# Mutating a minibinder against a lipocalin-like protein

The target is a lipocalin-like domain-containing protein from Burkholderiales.

Target sequence: MFRRHFIFLAPACAALAACEQSPDAADDTRDQLVGTWLREIEEGGVKARRVLVLQTNGKFTETTRITAADGAEKLVTGEGDWLFDGRNFKRRYARVDGGRIQFATFEVKFPSRTEFIGVDNVRKVQVTYRRVVDGTGA

Starting binder: SRRARLREAARAILAALRRNRKNLDPDMEQARGILLAEAGFDLETVLENPGPRPGESDDEAFERYERAR

Predicted structure:
């Protein structure tokens, strides 16, 4: 007798709860961030090509090819943990011996499925990443 | 020479830090630090004295940065 009424009510309650939760929108944004992203930058005679890999498990790697004006190149790698907290995309870099822990924090916007913009509210700058195929090198 | 090109890249970076430090690309922070260090600059020392002085040219500021290391 009670079981028949609870069966009919349970699906409706679950559907309403799922539709109204703020954490679901954050999970969608997190899922959009997963993948491989490319950024190319030129500043002060220096070029950088950065590939950022955001993994589902909350790990990231980044590889940056830095090119000086004379064409000399250096390849720099970074790794650590990332998250999206409902507003900010945050990366915490693994400490290198003798170094300090470094952080990167951005508000994110998605102009499309293949592009995200990070907004650094402290420096008042925007950075743009373009989605690329997994395995793309720096 | 590679050394001369590295010095010129450092000059450009230091001029950018002097003029517009707050609005510089945060994703280039590591690259700037690496190139400055290879050119013999301590970024902390430069950041303490990045601003222009009255009548000082970019070349004069660069010489000041070199002395401050």
């Amino acid at each position: 007798m009670f079981r028949r009424h609870f069966i009919f009510l349970a699906p409706a309650c679950a559907a309403l709860a799922a539709c109204e939760q703020s954490p679901d929108a954050a999970d969608d944004t997190r899922d959009q961030l997963v993948g491989t992203w490319l950024r190319e930058i030129e500043e002060g005679g220096v070029k950088a090509r950065r590939v950022l890999v955001l993994q589902t498990n909350g790990k990231f790697t980044e590889t940056t090819r830095i090119t000086a004006a004379d064409g000399a190149e250096k390849l720099v790698t970074g790794e650590g943990d990332w998250l999206f907290d409902g507003r900010n995309f945050k990366r915490r870099y693994a400490r290198v011996d003798g170094g300090r822990i470094q952080f990167a924090t951005f508000e994110v916007k998605f102009p499309s499925r293949t592009e995200f913009i990070g907004v650094d509210n402290v420096r008042k700058v925007q950075v743009t990443y373009r989605r690329v195929v997994d395995g793309t090198g720096a | 020479s590679r050394r001369a090109r590295l010095r010129e890249a450092a000059r450009a970076i230091l001029a950018a830090l002097r003029r517009n430090r707050k609005n510089l690309d945060p994703d280039m922070e590591q690259a700037r630090g690496i190139l400055l260090a290879e050119a013999g600059f301590d970024l902390e020392t430069v950041l303490e004295n990045p601003g222009p002085r009255p009548g000082e040219s970019d070349d004069e500021a660069f010489e000041r940065y070199e002395r401050a290391r």

Every structure and binding outcome here comes from computation, and nothing has been measured.

## Step 1: R2Q + Q30R

Binder Arg2 grazes target Asp70, while binder Gln30 rests on target Val76. Is the R2Q + Q30R variant predicted to bind worse?

Result: No, about equally, so the starting design remains the baseline. Gln2 has no lasting contact. Arg30 reaches the target's Asp97, Tyr93 and Thr77 backbone, but losses around target Glu43 and Gly44 may offset this.

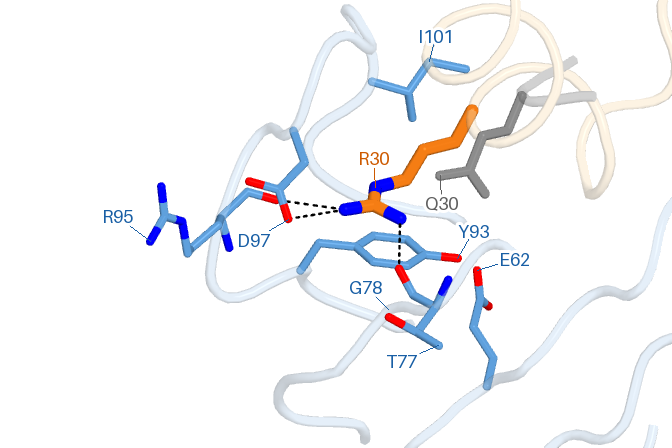
Q30R near target Thr77, Tyr93 and Asp97, with the old side chain gray, the new one orange and target residues blue. In every panel, a dashed line is a polar contact in that particular model; the text counts only contacts that most of the models share.

## Step 2: L35V + E38D

In the second helix, binder Leu35 lies against target Val46, and binder Glu38 forms a salt bridge with target Lys74. What is the predicted consequence of L35V + E38D?

Result: Reduced binding, with no reliable pose, and the baseline stays. Both side chains are shorter, so either may fall short of its partner.

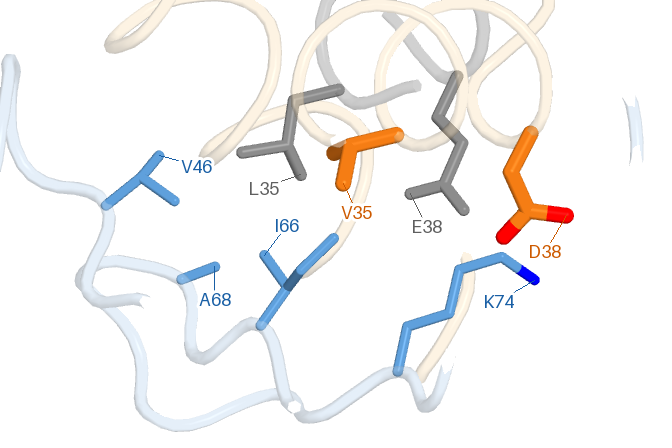
L35V + E38D near target Val46, Ile66 and Lys74.

## Step 3: E38R

This mutation reverses the charge of binder Glu38, the partner of target Lys74. How does E38R affect modelled binding strength?

Result: It increases, making this the baseline. Arg38 pairs with target Asp70 and leans on Ala72, while the binder's first helix gains contact with target Ala69. Arginine's reach probably lets it use the acidic loop instead of the lysine.

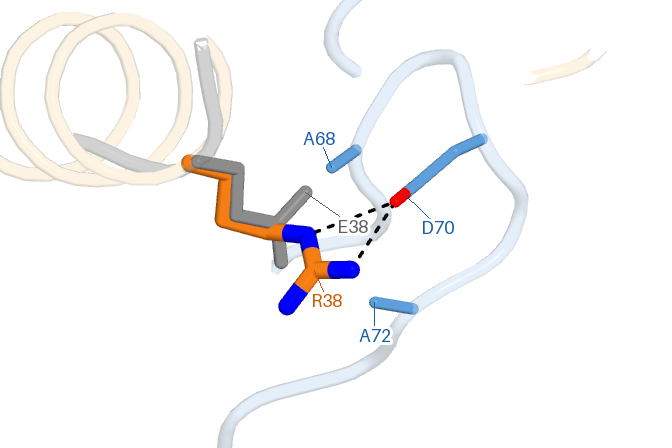
E38R near target Asp70 and Ala72, with the old binder overlaid on the new pose.

## Step 4: Q30Y

An aromatic ring replaces binder Gln30, which contacts target Val76. Is a binding penalty expected from Q30Y?

Result: Yes, a large one, and the mutation is dropped. No dependable pose emerges. A rigid ring may fit poorly where flexible glutamine and arginine are accommodated.

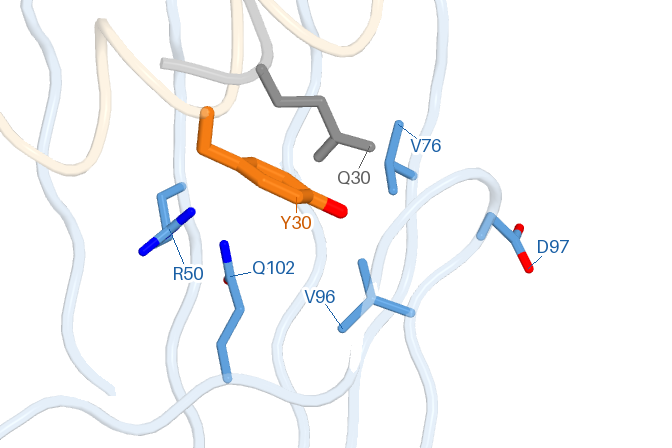
Q30Y near target Arg50, Val76 and Asp97.

## Step 5: L6A + L24V + A31V

The binder's Leu6 touches target Asp70, its Leu24 brushes target Arg123 and Val125, and its Ala31 meets target Ile66. Is L6A + L24V + A31V predicted to bind worse?

Result: Yes, worse, so the baseline holds. Both valines keep the earlier contacts, but Ala6 loses its own, and the first helix gives up other contacts with target Ala69 and Asp70. That loosening may be the cost, though no mutation is isolated.

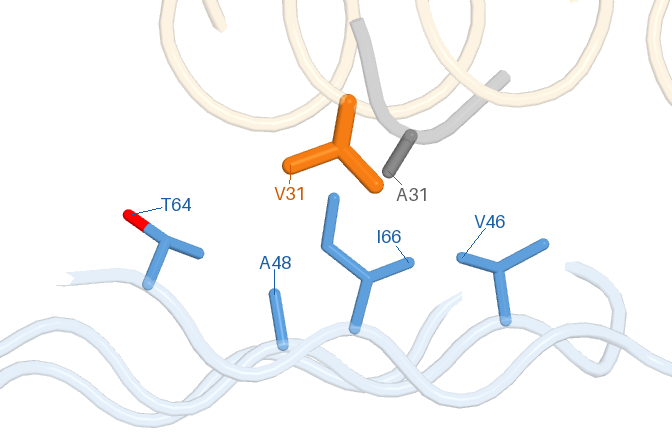
A31V near target Val46, Ala48 and Ile66.

## Step 6: N23D + D27S

Binder Asn23 skims the target's Arg123 to Val125. Binder Asp27 forms salt bridges with target Arg39 and Arg50 and a hydrogen bond with Tyr129. What does N23D + D27S mean for predicted binding?

Result: Greatly reduced binding and an uncertain pose; neither mutation is kept. Short, neutral serine cannot balance the arginines, a likely cause, although Asp23 may contribute.

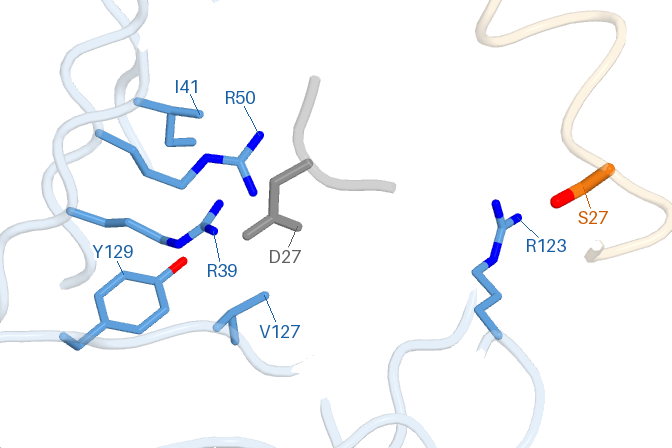
D27S overlaid on the baseline pose, near target Arg39, Arg50 and Tyr129.

## Step 7: D25E + E29T

Binder Asp25, in the loop before the second helix, pairs with target Arg39. Binder Glu29 has no stable partner in this baseline. What happens to computed binding strength with D25E + E29T?

Result: It falls sharply, without a trustworthy pose, and the baseline stands. Glutamate keeps the charge but may overshoot Arg39, while threonine suits helices poorly. Either could be responsible.

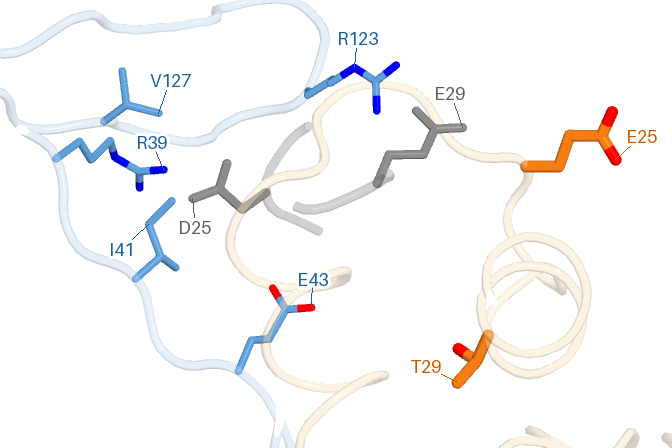
D25E + E29T overlaid on the baseline pose, near target Arg39 and Arg123.

## Step 8: L24W + D25V + D27W

Binder Leu24 lies at the edge of the interface, and binder Asp25 and Asp27 engage the target's Arg39 and Arg50. Does L24W + D25V + D27W carry a predicted penalty?

Result: Yes, a severe one, and all are discarded. The binder cannot be placed with confidence, plausibly because hydrophobic groups leave those arginines without counter-charges.

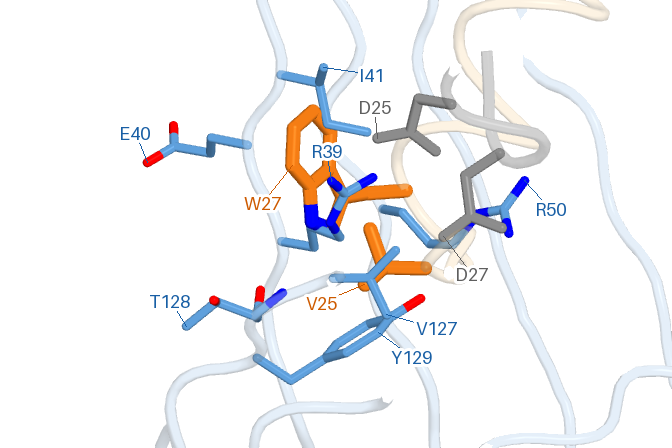
D25V and D27W overlaid on the baseline pose, near target Arg39 and Arg50.

## Step 9: A9L + D27L

Binder Ala9 sits against target Gly45, and binder Asp27 bridges target Arg39 and Arg50. Is A9L + D27L expected to bind worse?

Result: Yes, far worse, with no convincing pose, so the baseline is unchanged. Leucine resembles aspartate in shape but lacks its charge, which probably matters at position 27. The share due to Leu9 is unknown.

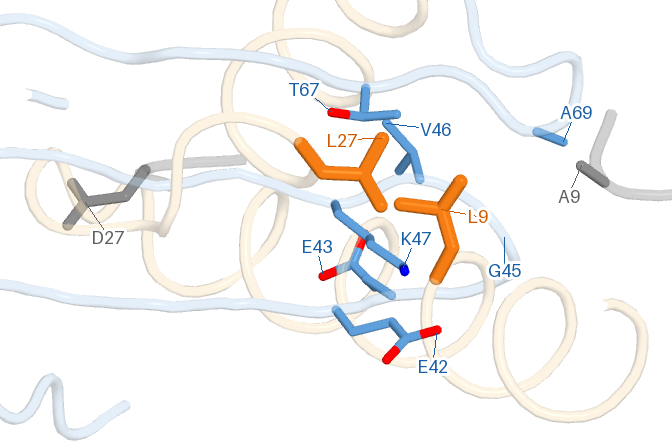
A9L + D27L overlaid on the baseline pose, with target Glu43, Gly45 and Val46.

## Step 10: A16F + R38E

Binder Ala16 has no regular target contact, while binder Arg38 engages target Asp70 and Ala72. What binding consequence is predicted for A16F + R38E?

Result: Enhanced binding, and both mutations enter the baseline. The pose shifts, Phe16 covers target Glu43 and Gly44, and Glu38 regains target Lys74. Since glutamate earlier fared worse than arginine, the ring's added packing plausibly drives the gain, though it is never tested alone.

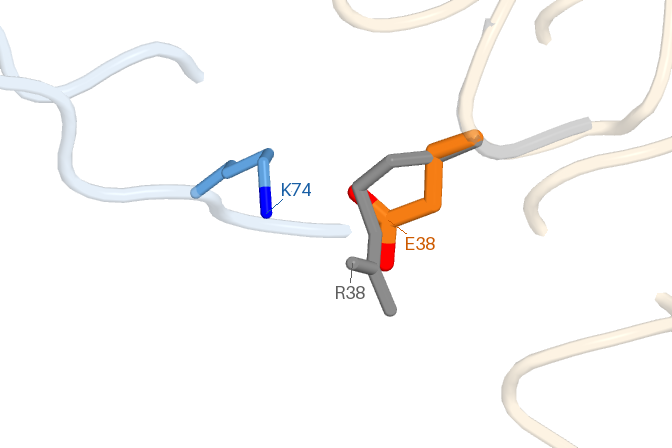
R38E beside target Lys74, with the old binder overlaid on the new pose.

## Step 11: D27N

Binder Asp27, still paired with target Arg39 and Arg50, becomes its neutral amide. How does D27N alter modelled binding strength?

Result: It drops steeply, the pose becomes unreliable, and aspartate stays. Size hardly changes and nothing else is mutated, so this is the clearest sign that the site needs negative charge.

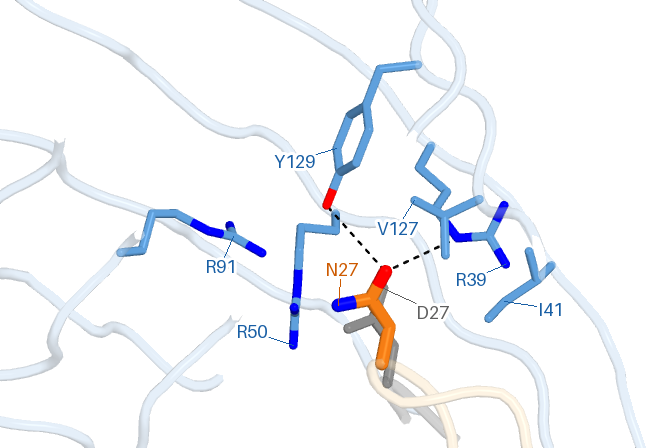
D27N near target Arg39, Arg50 and Tyr129.

## Step 12: D27Q + Q30N

Binder Asp27 holds the target's arginine pair. Binder Gln30 now hydrogen-bonds to target Arg50 and touches Ile101. Is any penalty predicted from D27Q + Q30N?

Result: Yes, a heavy one, with no settled pose, and the baseline remains. The missing charge could account for it, leaving the effect of the shorter Asn30 unclear.

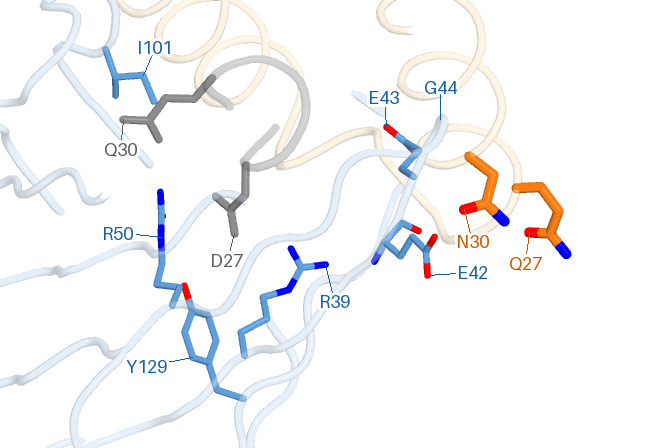
D27Q + Q30N overlaid on the baseline pose, near target Arg39, Arg50 and Ile101.

## Step 13: F16A + N20L + M28I

Binder Phe16 covers target Glu43 and Gly44, binder Asn20 has no fixed partner, and binder Met28 nestles among target Ile41, Glu43, Val46 and Lys47. Is F16A + N20L + M28I predicted to bind worse?

Result: Yes, much worse, and it is set aside. Ala16 and Leu20 make no lasting contacts, Ile28 lies along target Ile41 to Glu43, and binder Arg32 loses its salt bridge to target Glu43. Removing the ring may loosen this region.

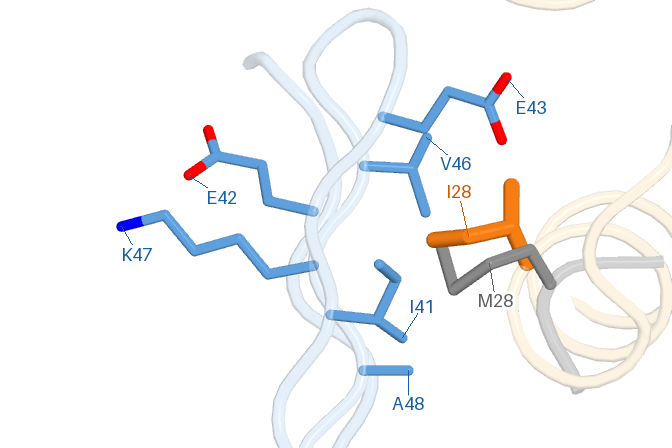
M28I beside target Ile41, Glu42 and Glu43.

## Step 14: M28I + I34V + L47R

Binder Met28 fills the patch by target Ile41 and Val46. Binder Ile34 contacts target Ile66, Lys74 and Val76, and binder Leu47 grazes target Arg100. What follows for predicted binding from M28I + I34V + L47R?

Result: Strongly reduced binding, so the baseline stays. Ile28 again lies along target Ile41 to Glu43, Val34 keeps the same neighbours, and Arg47 finds no partner. Thinner packing at position 34 or repulsion from target Arg100 could contribute, but the contacts do not settle it.

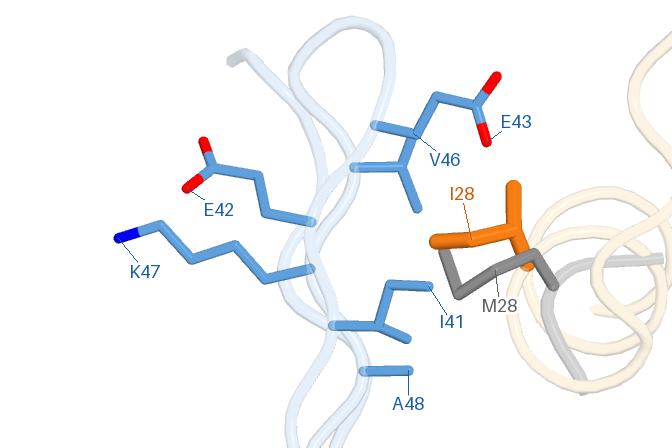
M28I among target Ile41, Glu43 and Val46.

## Step 15: A9R

Binder Ala9 now only brushes target Ala68 and Asp70. What is the impact of A9R on computed binding strength?

Result: It increases, and Arg9 joins the baseline. Its long side chain lies against both residues and forms a salt bridge with Asp70. This likely recovers the benefit that binder Arg38 once drew from that loop, while Glu38 remains available for target Lys74.

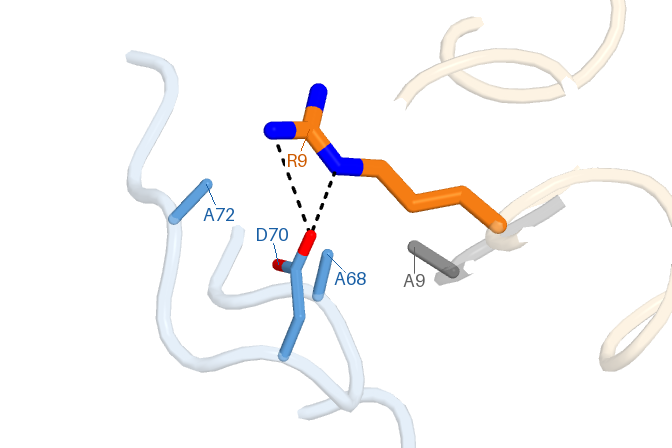
A9R near target Ala68 and Asp70.

## Step 16: N23R + R32K + L35Y

Binder Asn23 hydrogen-bonds to the backbone of target Arg123 and Lys124. Binder Arg32 pairs with target Glu43, and binder Leu35 contacts target Val46, Ile66 and Ala68. Is a penalty expected from N23R + R32K + L35Y?

Result: Yes, a large one, and none is retained. Lys32 preserves the salt bridge and Tyr35 adds hydrogen bonds to the target backbone. However, Arg23 loses asparagine's bonds, and binder Glu38 no longer packs against target Lys74. These losses may outweigh the additions.

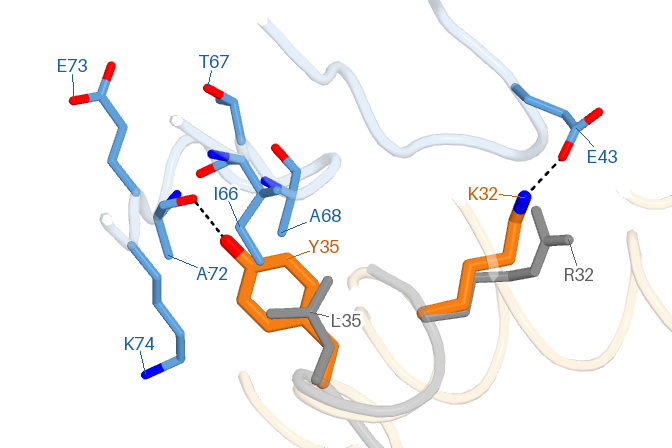
R32K and L35Y near target Glu43, Ile66, Ala68 and Lys74.

## Step 17: M28I + E44A + P52A

Binder Met28 contacts target Ile41, Glu43, Val46 and Lys47, whereas binder Glu44 and Pro52 have no consistent partners. Is M28I + E44A + P52A predicted to bind worse?

Result: No, better, and all three enter the baseline. Ile28 keeps methionine's neighbours and adds target Ala48. Ala44 just reaches target Arg100, and Ala52 stays clear. Isoleucine sits differently than in steps 13 and 14, suggesting that its fit depends on the accompanying mutations; it cannot take sole credit.

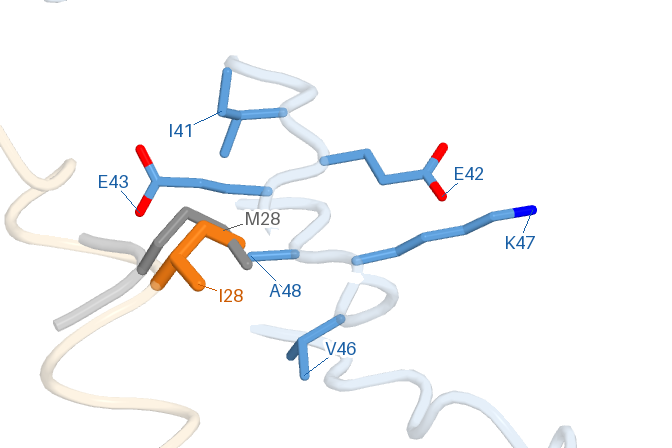
M28I among target Ile41, Val46, Lys47 and Ala48.

## Step 18: R9I + D25Y

Binder Arg9 pairs with target Asp70. Binder Asp25 pairs with target Arg39 and hydrogen-bonds to Glu43 through a backbone contact. What is the modelled consequence of R9I + D25Y?

Result: Greatly reduced binding with a doubtful pose, and the baseline holds. Neither replacement can form a salt bridge, which probably explains the loss.

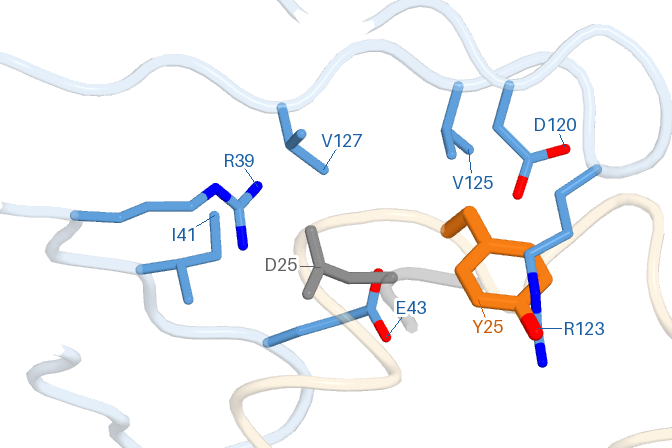
D25Y overlaid on the baseline pose, near target Arg39, Ile41 and Glu43.

## The final design

The best design comes from step 17 and carries A9R + A16F + M28I + E44A + P52A, with position 38 back at glutamate. It is predicted to bind far better than the start, with a confidently modelled interface.

Final binder: SRRARLRERARAILAFLRRNRKNLDPDIEQARGILLAEAGFDLATVLENPGARPGESDDEAFERYERAR

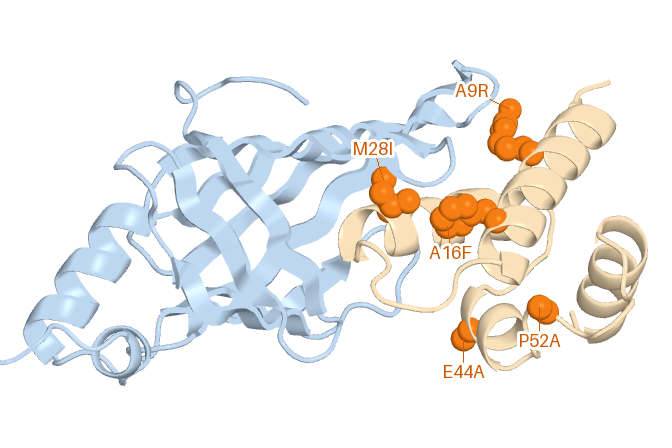
The final complex, with the target pale blue, the binder pale orange and side chains that differ from the start as orange spheres.

## What does this target want from a binder?

Above all, the predictions favor aspartate at binder position 27, facing target Arg39 and Arg50, with Asp25 beside it. Every variant replacing either fares far worse, although only D27N isolates the effect.

They also favor hydrophobic packing along the binder's second helix: Pro26 on target Val125 and Val127, Ile28 or methionine by target Ile41 and Val46, and Ala31, Ile34 and Leu35 around target Ile66. On the first helix, Phe16 covers target Gly44.

Around this core, the favored design matches charges: binder Arg9 with target Asp70, Arg32 with Glu43, Glu38 with Lys74, Glu29 with Arg123 and Asp42 with Arg100. Binder Asn23 and Gln30 supply hydrogen bonds.

The predictions argue against neutralizing the two loop-and-helix aspartates at 25 and 27 or placing tyrosine at position 30. More tentatively, since those mutations come in combinations, they discourage shrinking positions 16, 34 and 35. New contacts alone do not ensure better predicted binding when existing ones are lost.